Nanobody mutations against a Streptococcus phage protein

Target, a phage protein from Streptococcus: MRFADRVDLVAVTKERYDPDLGEYVGKDEQSLRVPAYVMDMSLDRQKLVYGEFKKDTKTVFLKRKPSFVFSKILYKGKPYKVTAEKQSDTVFYLEGDDSLG

Starting nanobody binder, numbered sequentially along its chain, as is the target: DVQLVESGGGLVQPGGSLRLSCAYSGSSGYLLRVDWYRQAPGKERELVAGIIHRIPTGADSTNYADSVKGRFTISRDSAKNTVYLQMNSLKPEDTAVYYCNAGYSTYSGGENYWGQGTQVTVSS

Structure prediction before any mutation:
Amino acid sequence: MRFADRVDLVAVTKERYDPDLGEYVGKDEQSLRVPAYVMDMSLDRQKLVYGEFKKDTKTVFLKRKPSFVFSKILYKGKPYKVTAEKQSDTVFYLEGDDSLG
Amino acid sequence: DVQLVESGGGLVQPGGSLRLSCAYSGSSGYLLRVDWYRQAPGKERELVAGIIHRIPTGADSTNYADSVKGRFTISRDSAKNTVYLQMNSLKPEDTAVYYCNAGYSTYSGGENYWGQGTQVTVSS
């Protein structure tokens, strides 16, 4: 397997409430760009993972096990959320996260 | 379950020192930051200091409220799963309940947890 793609693994914290402003501030994000192999998810895999066909799904294979936990991946500038069902320490199922908030 | 336990509070004279501890356990997520907050009677809870674990290097970045800069130092001992707040040159206006808040990165997003707090009283 050739890891010719690049993805950004994004770790986030929750927003913090600032009582002086009376509002939530500061969501911290950190990212690390890593080698990967990214492919479209097959229709059979989509049915298995989601129970339906979904637009813009990917399977990502990472070259190495990450040393941290992330909830989002950027691929070609587009955000994808990680599906809760994890295939392995280096293989993740992704669903596009840019359509609507 | 995630647990945060603060300790080290007490009664101290102005100009004195205390070291607070925040022991964290029980998360399957990745600890990204710990903040210390304080709440004085009749006032809103305010941020005092924060420490961020930087990926991938693991080095820490720190930040402080202006009112405590140069007097308070936040630090982390990962081997003991504990974050410290060293408080020097304490003033009566530092009297408050001090709380730690831990921010974790999980596969579902960010999660934050609070401790129950520890009382610090600075009085002559």
């Amino acid at each position: 397997m050739r890891f010719a793609d690049r993805v950004d693994l994004v770790a986030v914290t929750k927003e913090r409430y600032d009582p002086d402003l009376g509002e939530y501030v500061g969501k911290d994000e950190q990212s690390l760009r890593v080698p990967a192999y990214v492919m479209d998810m097959s229709l059979d895999r989509q049915k298995l993972v989601y129970g339906e066909f979904k637009k813009d799904t990917k399977t990502v294979f990472l070259k190495r096990k990450p040393s941290f936990v992330f909830s989002k991946i950027l691929y070609k500038g587009k955000p994808y959320k990680v599906t809760a069902e994890k295939q392995s320490d280096t293989v993740f199922y992704l669903e596009g996260d840019d359509s609507l908030g | 379950d995630v647990q945060l336990v603060e300790s080290g509070g007490g009664l101290v004279q102005p100009g004195g020192s205390l070291r607070l501890s925040c022991a964290y356990s029980g998360s399957s997520g990745y600890l990204l930051r710990v903040d210390w907050y304080r709440q004085a009677p009749g006032k809103e809870r305010e941020l005092v200091a924060g420490i961020i674990h930087r990926i991938p290097t693991g080095a820490d970045s720190t930040n402080y409220a202006d009112s405590v800069k140069g007097r308070f130092t936040i630090s982390r001992d990962s081997a003991k799963n504990t974050v410290y707040l060293q408080m020097n040159s304490l003033k009566p206006e530092d009297t408050a309940v001090y709380y730690c808040n831990a921010g974790y990165s999980t596969y579902s997003g960010g999660e934050n947890y609070w401790g129950q707090g520890t009382q610090v009283t600075v009085s002559s």

All structures here are computed, and each mutation's effect is inferred from the modelled interface rather than measured.

Trial 1. Q: After L32->E in CDR1, is the binder predicted to hold the target more or less avidly? A: Far less avidly, it seems. The leucine rests against the target's A11, V12 and T13, whereas glutamate yields no reliable model of the complex. Burying a charge on this largely nonpolar patch is probably costly.

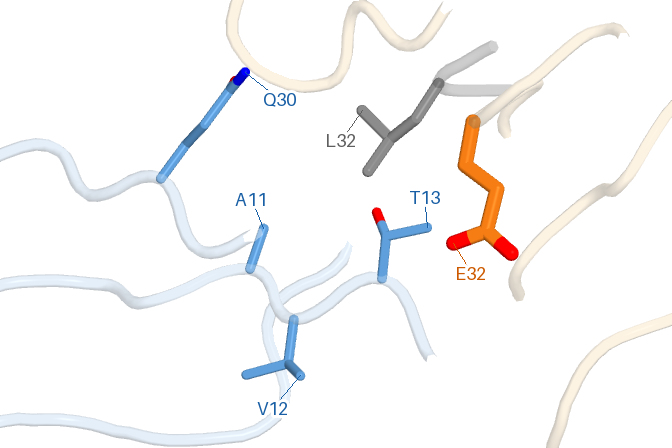
L32->E beside target A11, V12, T13 and Q30, with the old side chain gray, the new one orange and target residues blue. In every panel, a dashed line is a polar contact in that particular model; the text follows the consensus of the predictions, so the two can differ.

Trial 2. Q: Assume H53->R is introduced in CDR2. Is binding predicted to drop? A: No, it is predicted to rise, and this design becomes the parent. Both residues make a backbone hydrogen bond to target Q30, so the benefit may be indirect. Binder P56 and S105 gain hydrogen bonds to target S67 and S71 respectively, although binder Y107 loses its bond to target K86.

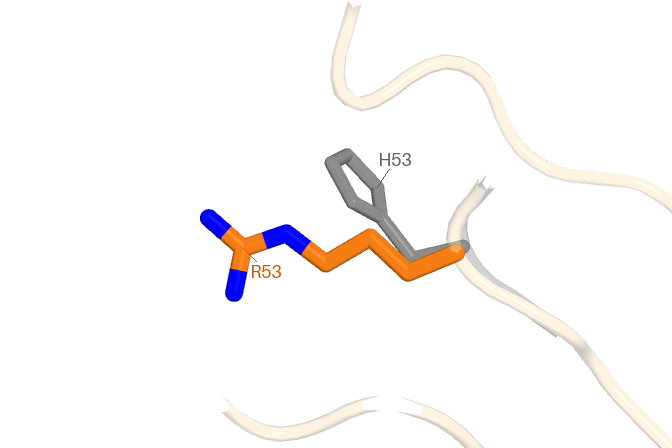
H53->R, with no target residue near enough to draw.

Trial 3. Q: Is the binder improved by G110->D in CDR3? A: It appears not; predicted binding worsens. Glycine only grazes the target, while aspartate settles against target T13. Binder D35 gains a salt bridge to target R16, but binder S105 and T106 lose their hydrogen bonds to target S71. The loop may need glycine's flexibility to sit well.

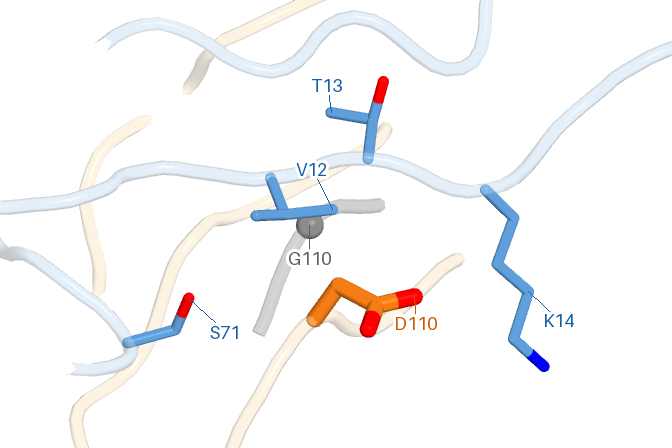
G110->D near target V12, T13, K14 and S71.

Trial 4. Q: After Y30->V in CDR1, is modelled binding more or less avid? A: Much less avid. Tyrosine lies against target F68 and V69, but valine reaches only V69, and binder L32 also slips off target V12. The short side chain seems unable to span this hydrophobic surface.

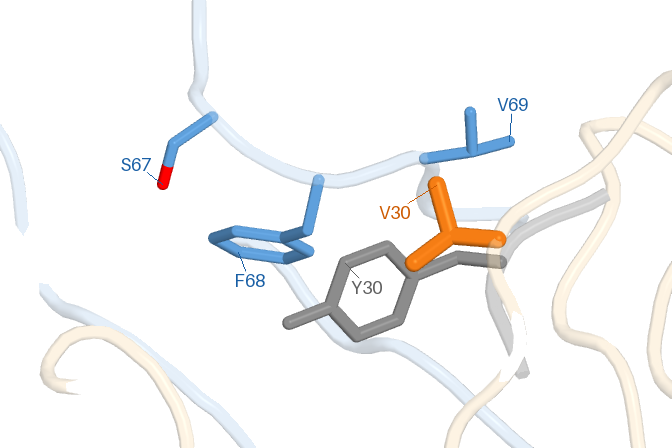
Y30->V beside target S67, F68 and V69.

Trial 5. Q: Assume I55->T is made in CDR2. Is binding predicted to drop? A: Yes, sharply. Isoleucine nestles against target Q30, S31 and F68, with a backbone hydrogen bond to Q30. With threonine, the binder cannot be placed with any certainty. Threonine is similarly branched but smaller and polar, so it likely covers F68 poorly.

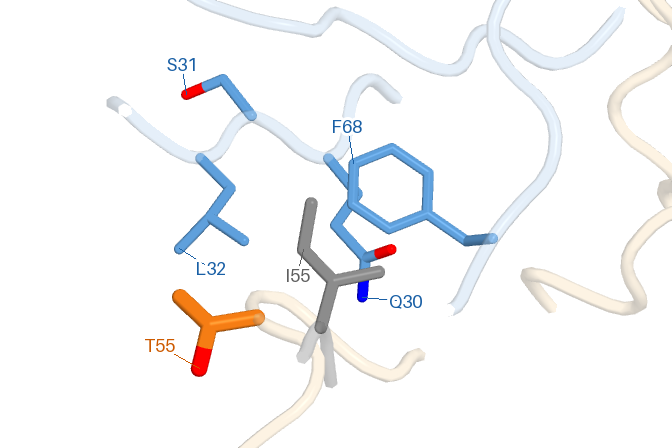
I55->T among target Q30, S31, L32 and F68.

Trial 6. Q: Does L32->D improve the binder? A: It appears not; predicted binding is far worse. Leucine's contacts with target A11, V12 and T13 again give way to an uncertain complex. A shorter acid does not rescue the position, which suggests that this patch resists negative charge.

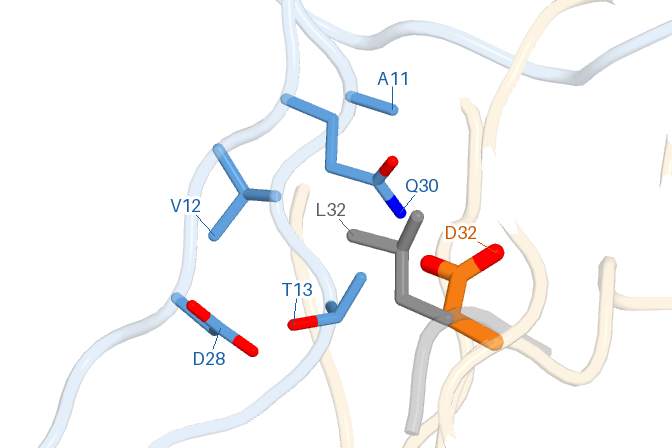
L32->D near target A11, V12, T13, D28 and Q30.

Trial 7. Q: After I55->D, should we expect more or less avid binding? A: Far less avid, by the prediction. No dependable binding arrangement emerges. Aspartate must shed water to take isoleucine's place against target F68, and it probably gets little in return.

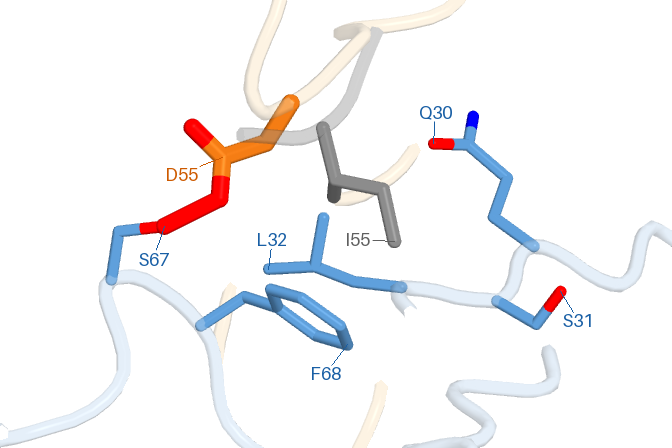
I55->D among target Q30, S31, L32, S67 and F68.

Trial 8. Q: Suppose R33->Y is introduced in CDR1. Is binding predicted to fall? A: Yes, it is predicted to fall. Arginine lies against target D28, a complementary charge, while tyrosine contacts target T13 and R16 instead. CDR3 also loses hydrogen bonds to target S71 and R16, so the ring may nudge that loop out of position.

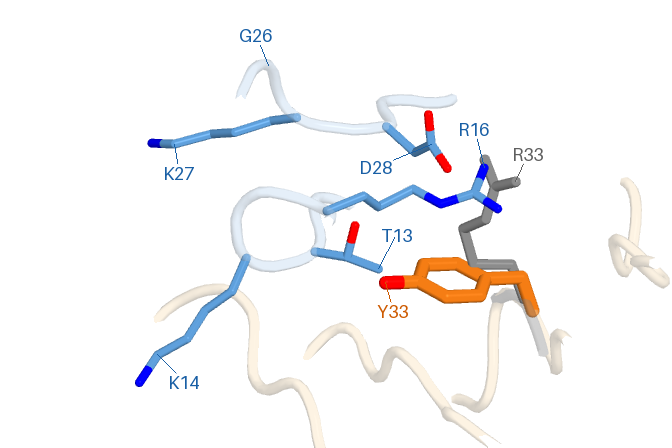
R33->Y near target T13, R16 and D28.

Trial 9. Q: Is the binder improved by I55->L? A: Apparently not; predicted binding worsens. Leucine keeps the backbone bond to target Q30 and the contacts with Q30 and F68, but misses S31. The CDR3 bonds to target S71 disappear too. Hydrophobicity seems to preserve the complex, with isoleucine's shape fitting better.

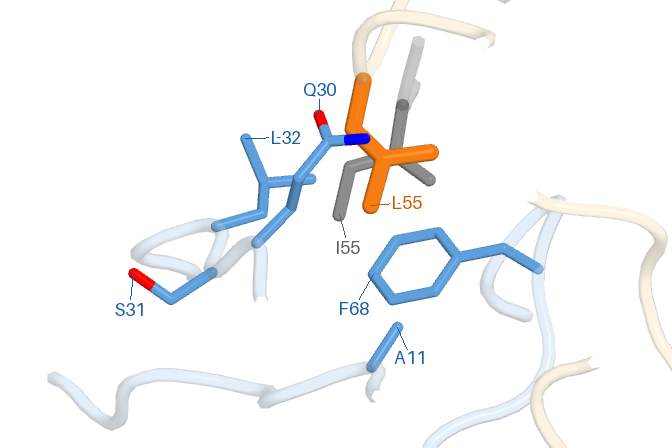
I55->L among target A11, Q30, S31, L32 and F68.

Trial 10. Q: After S105->H in CDR3, is predicted binding more or less avid? A: Far less avid. Serine tucks against target A11 and hydrogen bonds to target S71 and the backbones of V12 and V69. Histidine leaves the binder without a trustworthy placement, presumably because its ring is too bulky for this niche.

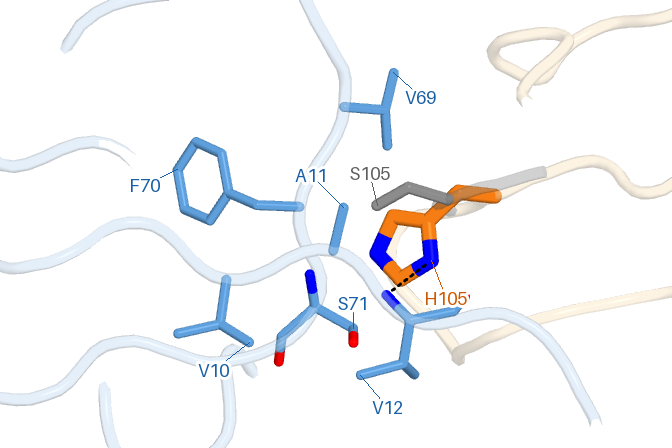
S105->H among target A11, V12, V69 and S71.

Trial 11. Q: Assume E111->Q is made in CDR3. Is binding predicted to drop? A: No, it is predicted to rise, and the mutation joins R53 in the parent. Both side chains merely brush target T13 and K14. Binder Y107 gains contact with target V82, while binder R33 leaves target D28 and binder N112 loses a bond to target R16. These shifts do not clearly explain the gain.

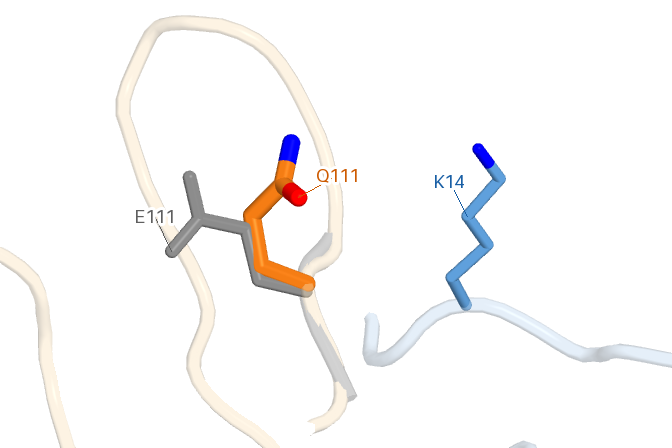
E111->Q near target K14.

Trial 12. Q: Is the binder improved by Y30->E? A: It appears not; modelled binding weakens. Like tyrosine, glutamate reaches target F68 and V69, and it adds a hydrogen bond to the V69 backbone. However, binder L32 loses contact with target A11 and V12. The longer reach may explain why the setback is milder than with valine, though the aromatic ring still seems to suit the site best.

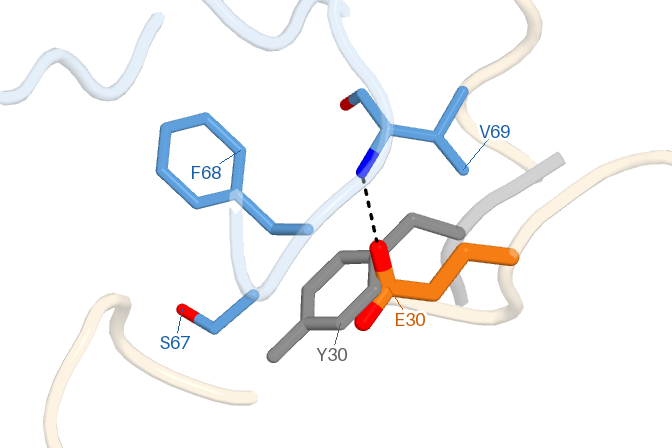
Y30->E beside target S67, F68 and V69.

Trial 13. Q: After Q111->D, is the binder expected to bind more or less avidly? A: Apparently neither; predicted binding looks about the same, and the parent keeps Q111. Aspartate also just skims target T13 and K14, and binder R33 regains contact with target D28. Since an acid is tolerated, charge removal alone is unlikely to explain glutamine's advantage over glutamate.

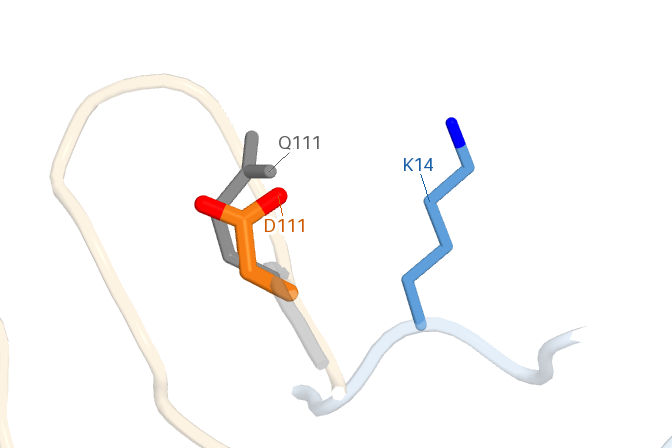
Q111->D near target K14.

Trial 14. Q: Assume L32->F is introduced. Is binding predicted to drop? A: Yes, steeply. Phenylalanine keeps leucine's contacts with target A11, V12, T13 and D28 and extends to target E29 and Q30. The wider contact does not help, perhaps because the ring crowds the site. Taken with the acidic variants, this suggests that both size and nonpolar character matter here.

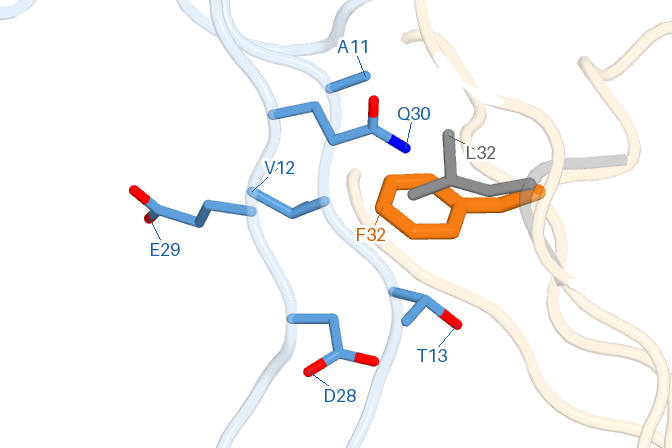
L32->F against target A11, V12, T13, D28, E29 and Q30.

Trial 15. Q: Does I55->Y improve the binder? A: It appears not; predicted binding is much worse. Isoleucine's fit against target Q30, S31 and F68 is replaced by a complex too uncertain to interpret. Tyrosine could in principle stack with F68, but it is probably too large for the space.

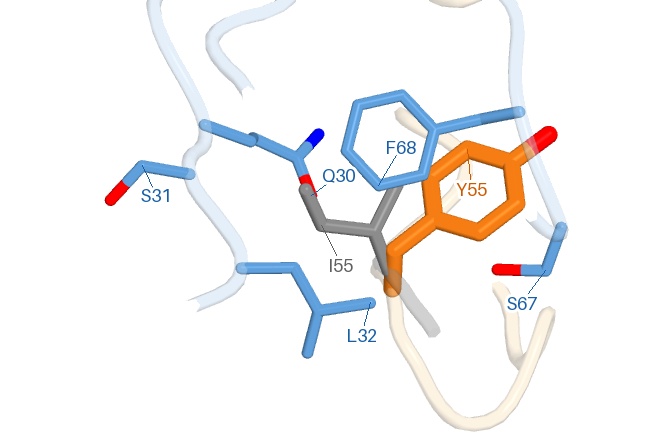
I55->Y among target Q30, S31, L32, S67 and F68.

Trial 16. Q: After R53->N, is modelled binding more or less avid? A: Less avid, it seems. The backbone bond to target Q30 survives, but CDR3 loses its bonds to target S71 and its contact with target V82. As with histidine, the difference from arginine appears to be indirect, perhaps in how the loops are held.

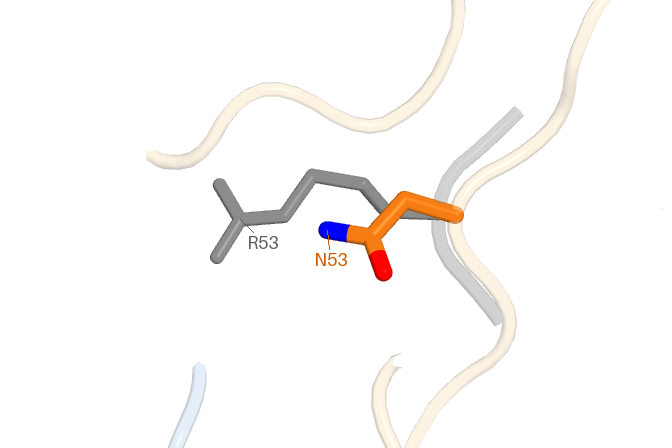
R53->N, with no target residue close enough to appear.

Trial 17. Q: Suppose Y104->I is made in CDR3. Is binding predicted to drop? A: No, it is predicted to rise, and I104 is carried into the parent. Either residue has only glancing contact with target V12 and T13. Binder D1 gains a salt bridge to target R16, and binder R33 now touches target G26 and hydrogen bonds to the K27 backbone. CDR3 gives up a bond to target V12 and contact with target V82. The smaller side chain may let the binder settle differently.

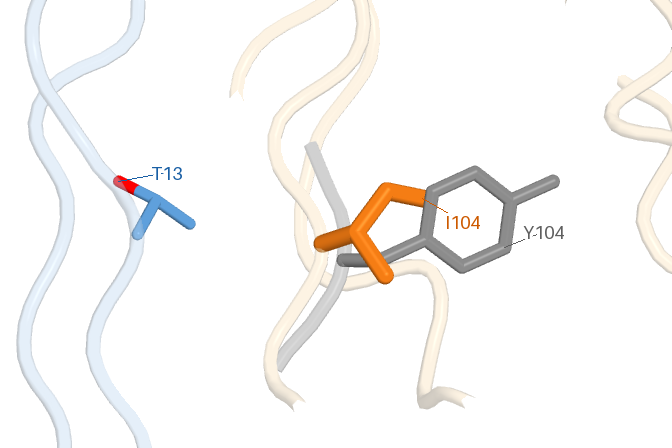
Y104->I near target T13.

Trial 18. Q: Is the binder improved by S105->N? A: It appears not; predicted binding is far worse. Asparagine keeps serine's contacts with target A11, V69 and S71 and restores the bond to the V12 backbone. Yet the salt bridge from binder D1 to target R16 is lost, as are contacts with target V25 and K14. As with histidine, the likely trouble is size, which here may shift the whole binder.

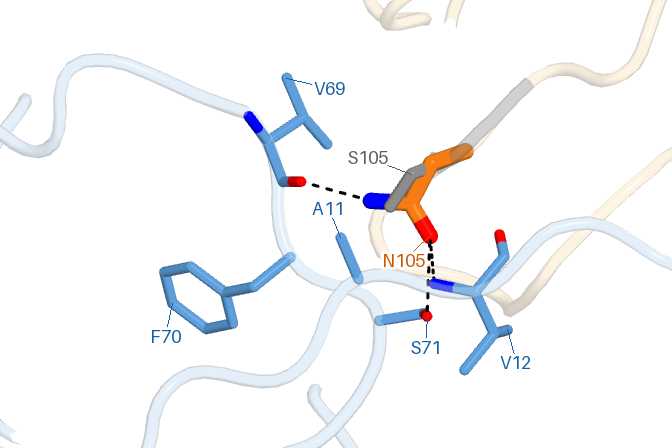
S105->N among target A11, V12, V69, F70 and S71.

The best design carries H53->R, Y104->I and E111->Q. It is predicted to bind far better than the starting nanobody, and its interface is modelled with confidence.

Final binder: DVQLVESGGGLVQPGGSLRLSCAYSGSSGYLLRVDWYRQAPGKERELVAGIIRRIPTGADSTNYADSVKGRFTISRDSAKNTVYLQMNSLKPEDTAVYYCNAGISTYSGGQNYWGQGTQVTVSS

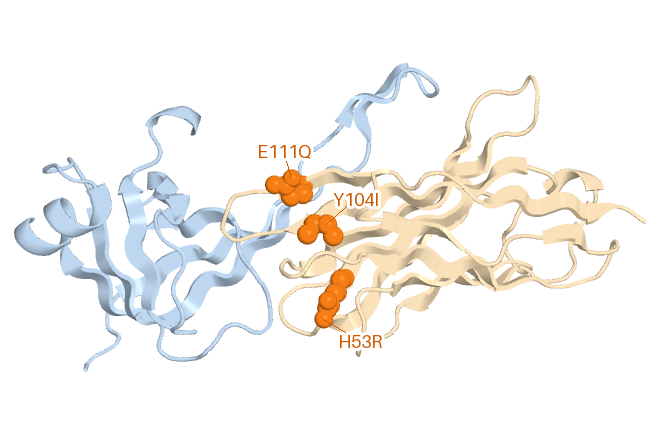
The final complex, with the target pale blue, the binder pale orange and side chains that differ from the start as orange spheres.

What does this target want from a binder? The predictions favor closely fitted nonpolar side chains: the binder's aromatic Y30 across target F68 and V69, its medium-sized L32 on target A11 and T13, and its branched I55 against target Q30 and F68. They also favor a small hydrogen-bonding serine at binder position 105, next to target V69 and S71. Several designs with weaker predicted binding lose the bonds from CDR3 to S71, so these look worth preserving.

Around this core, the predictions favor keeping binder R33 and G110 and using R53, I104 and either Q111 or D111, although the gains appear indirect. In the final model, binder Y107 also covers target V69, F70 and F92, while binder framework residues Y37, R45 and W114 meet the target stretch from R16 to V25, but none of these is tested by mutation.

The predictions argue against acids at binder positions 30, 32 and 55, a short side chain at 30, rings at 32 and 55, polar threonine at 55 and anything bulkier than serine at 105. They reward a side chain that fits over one that simply makes more contacts.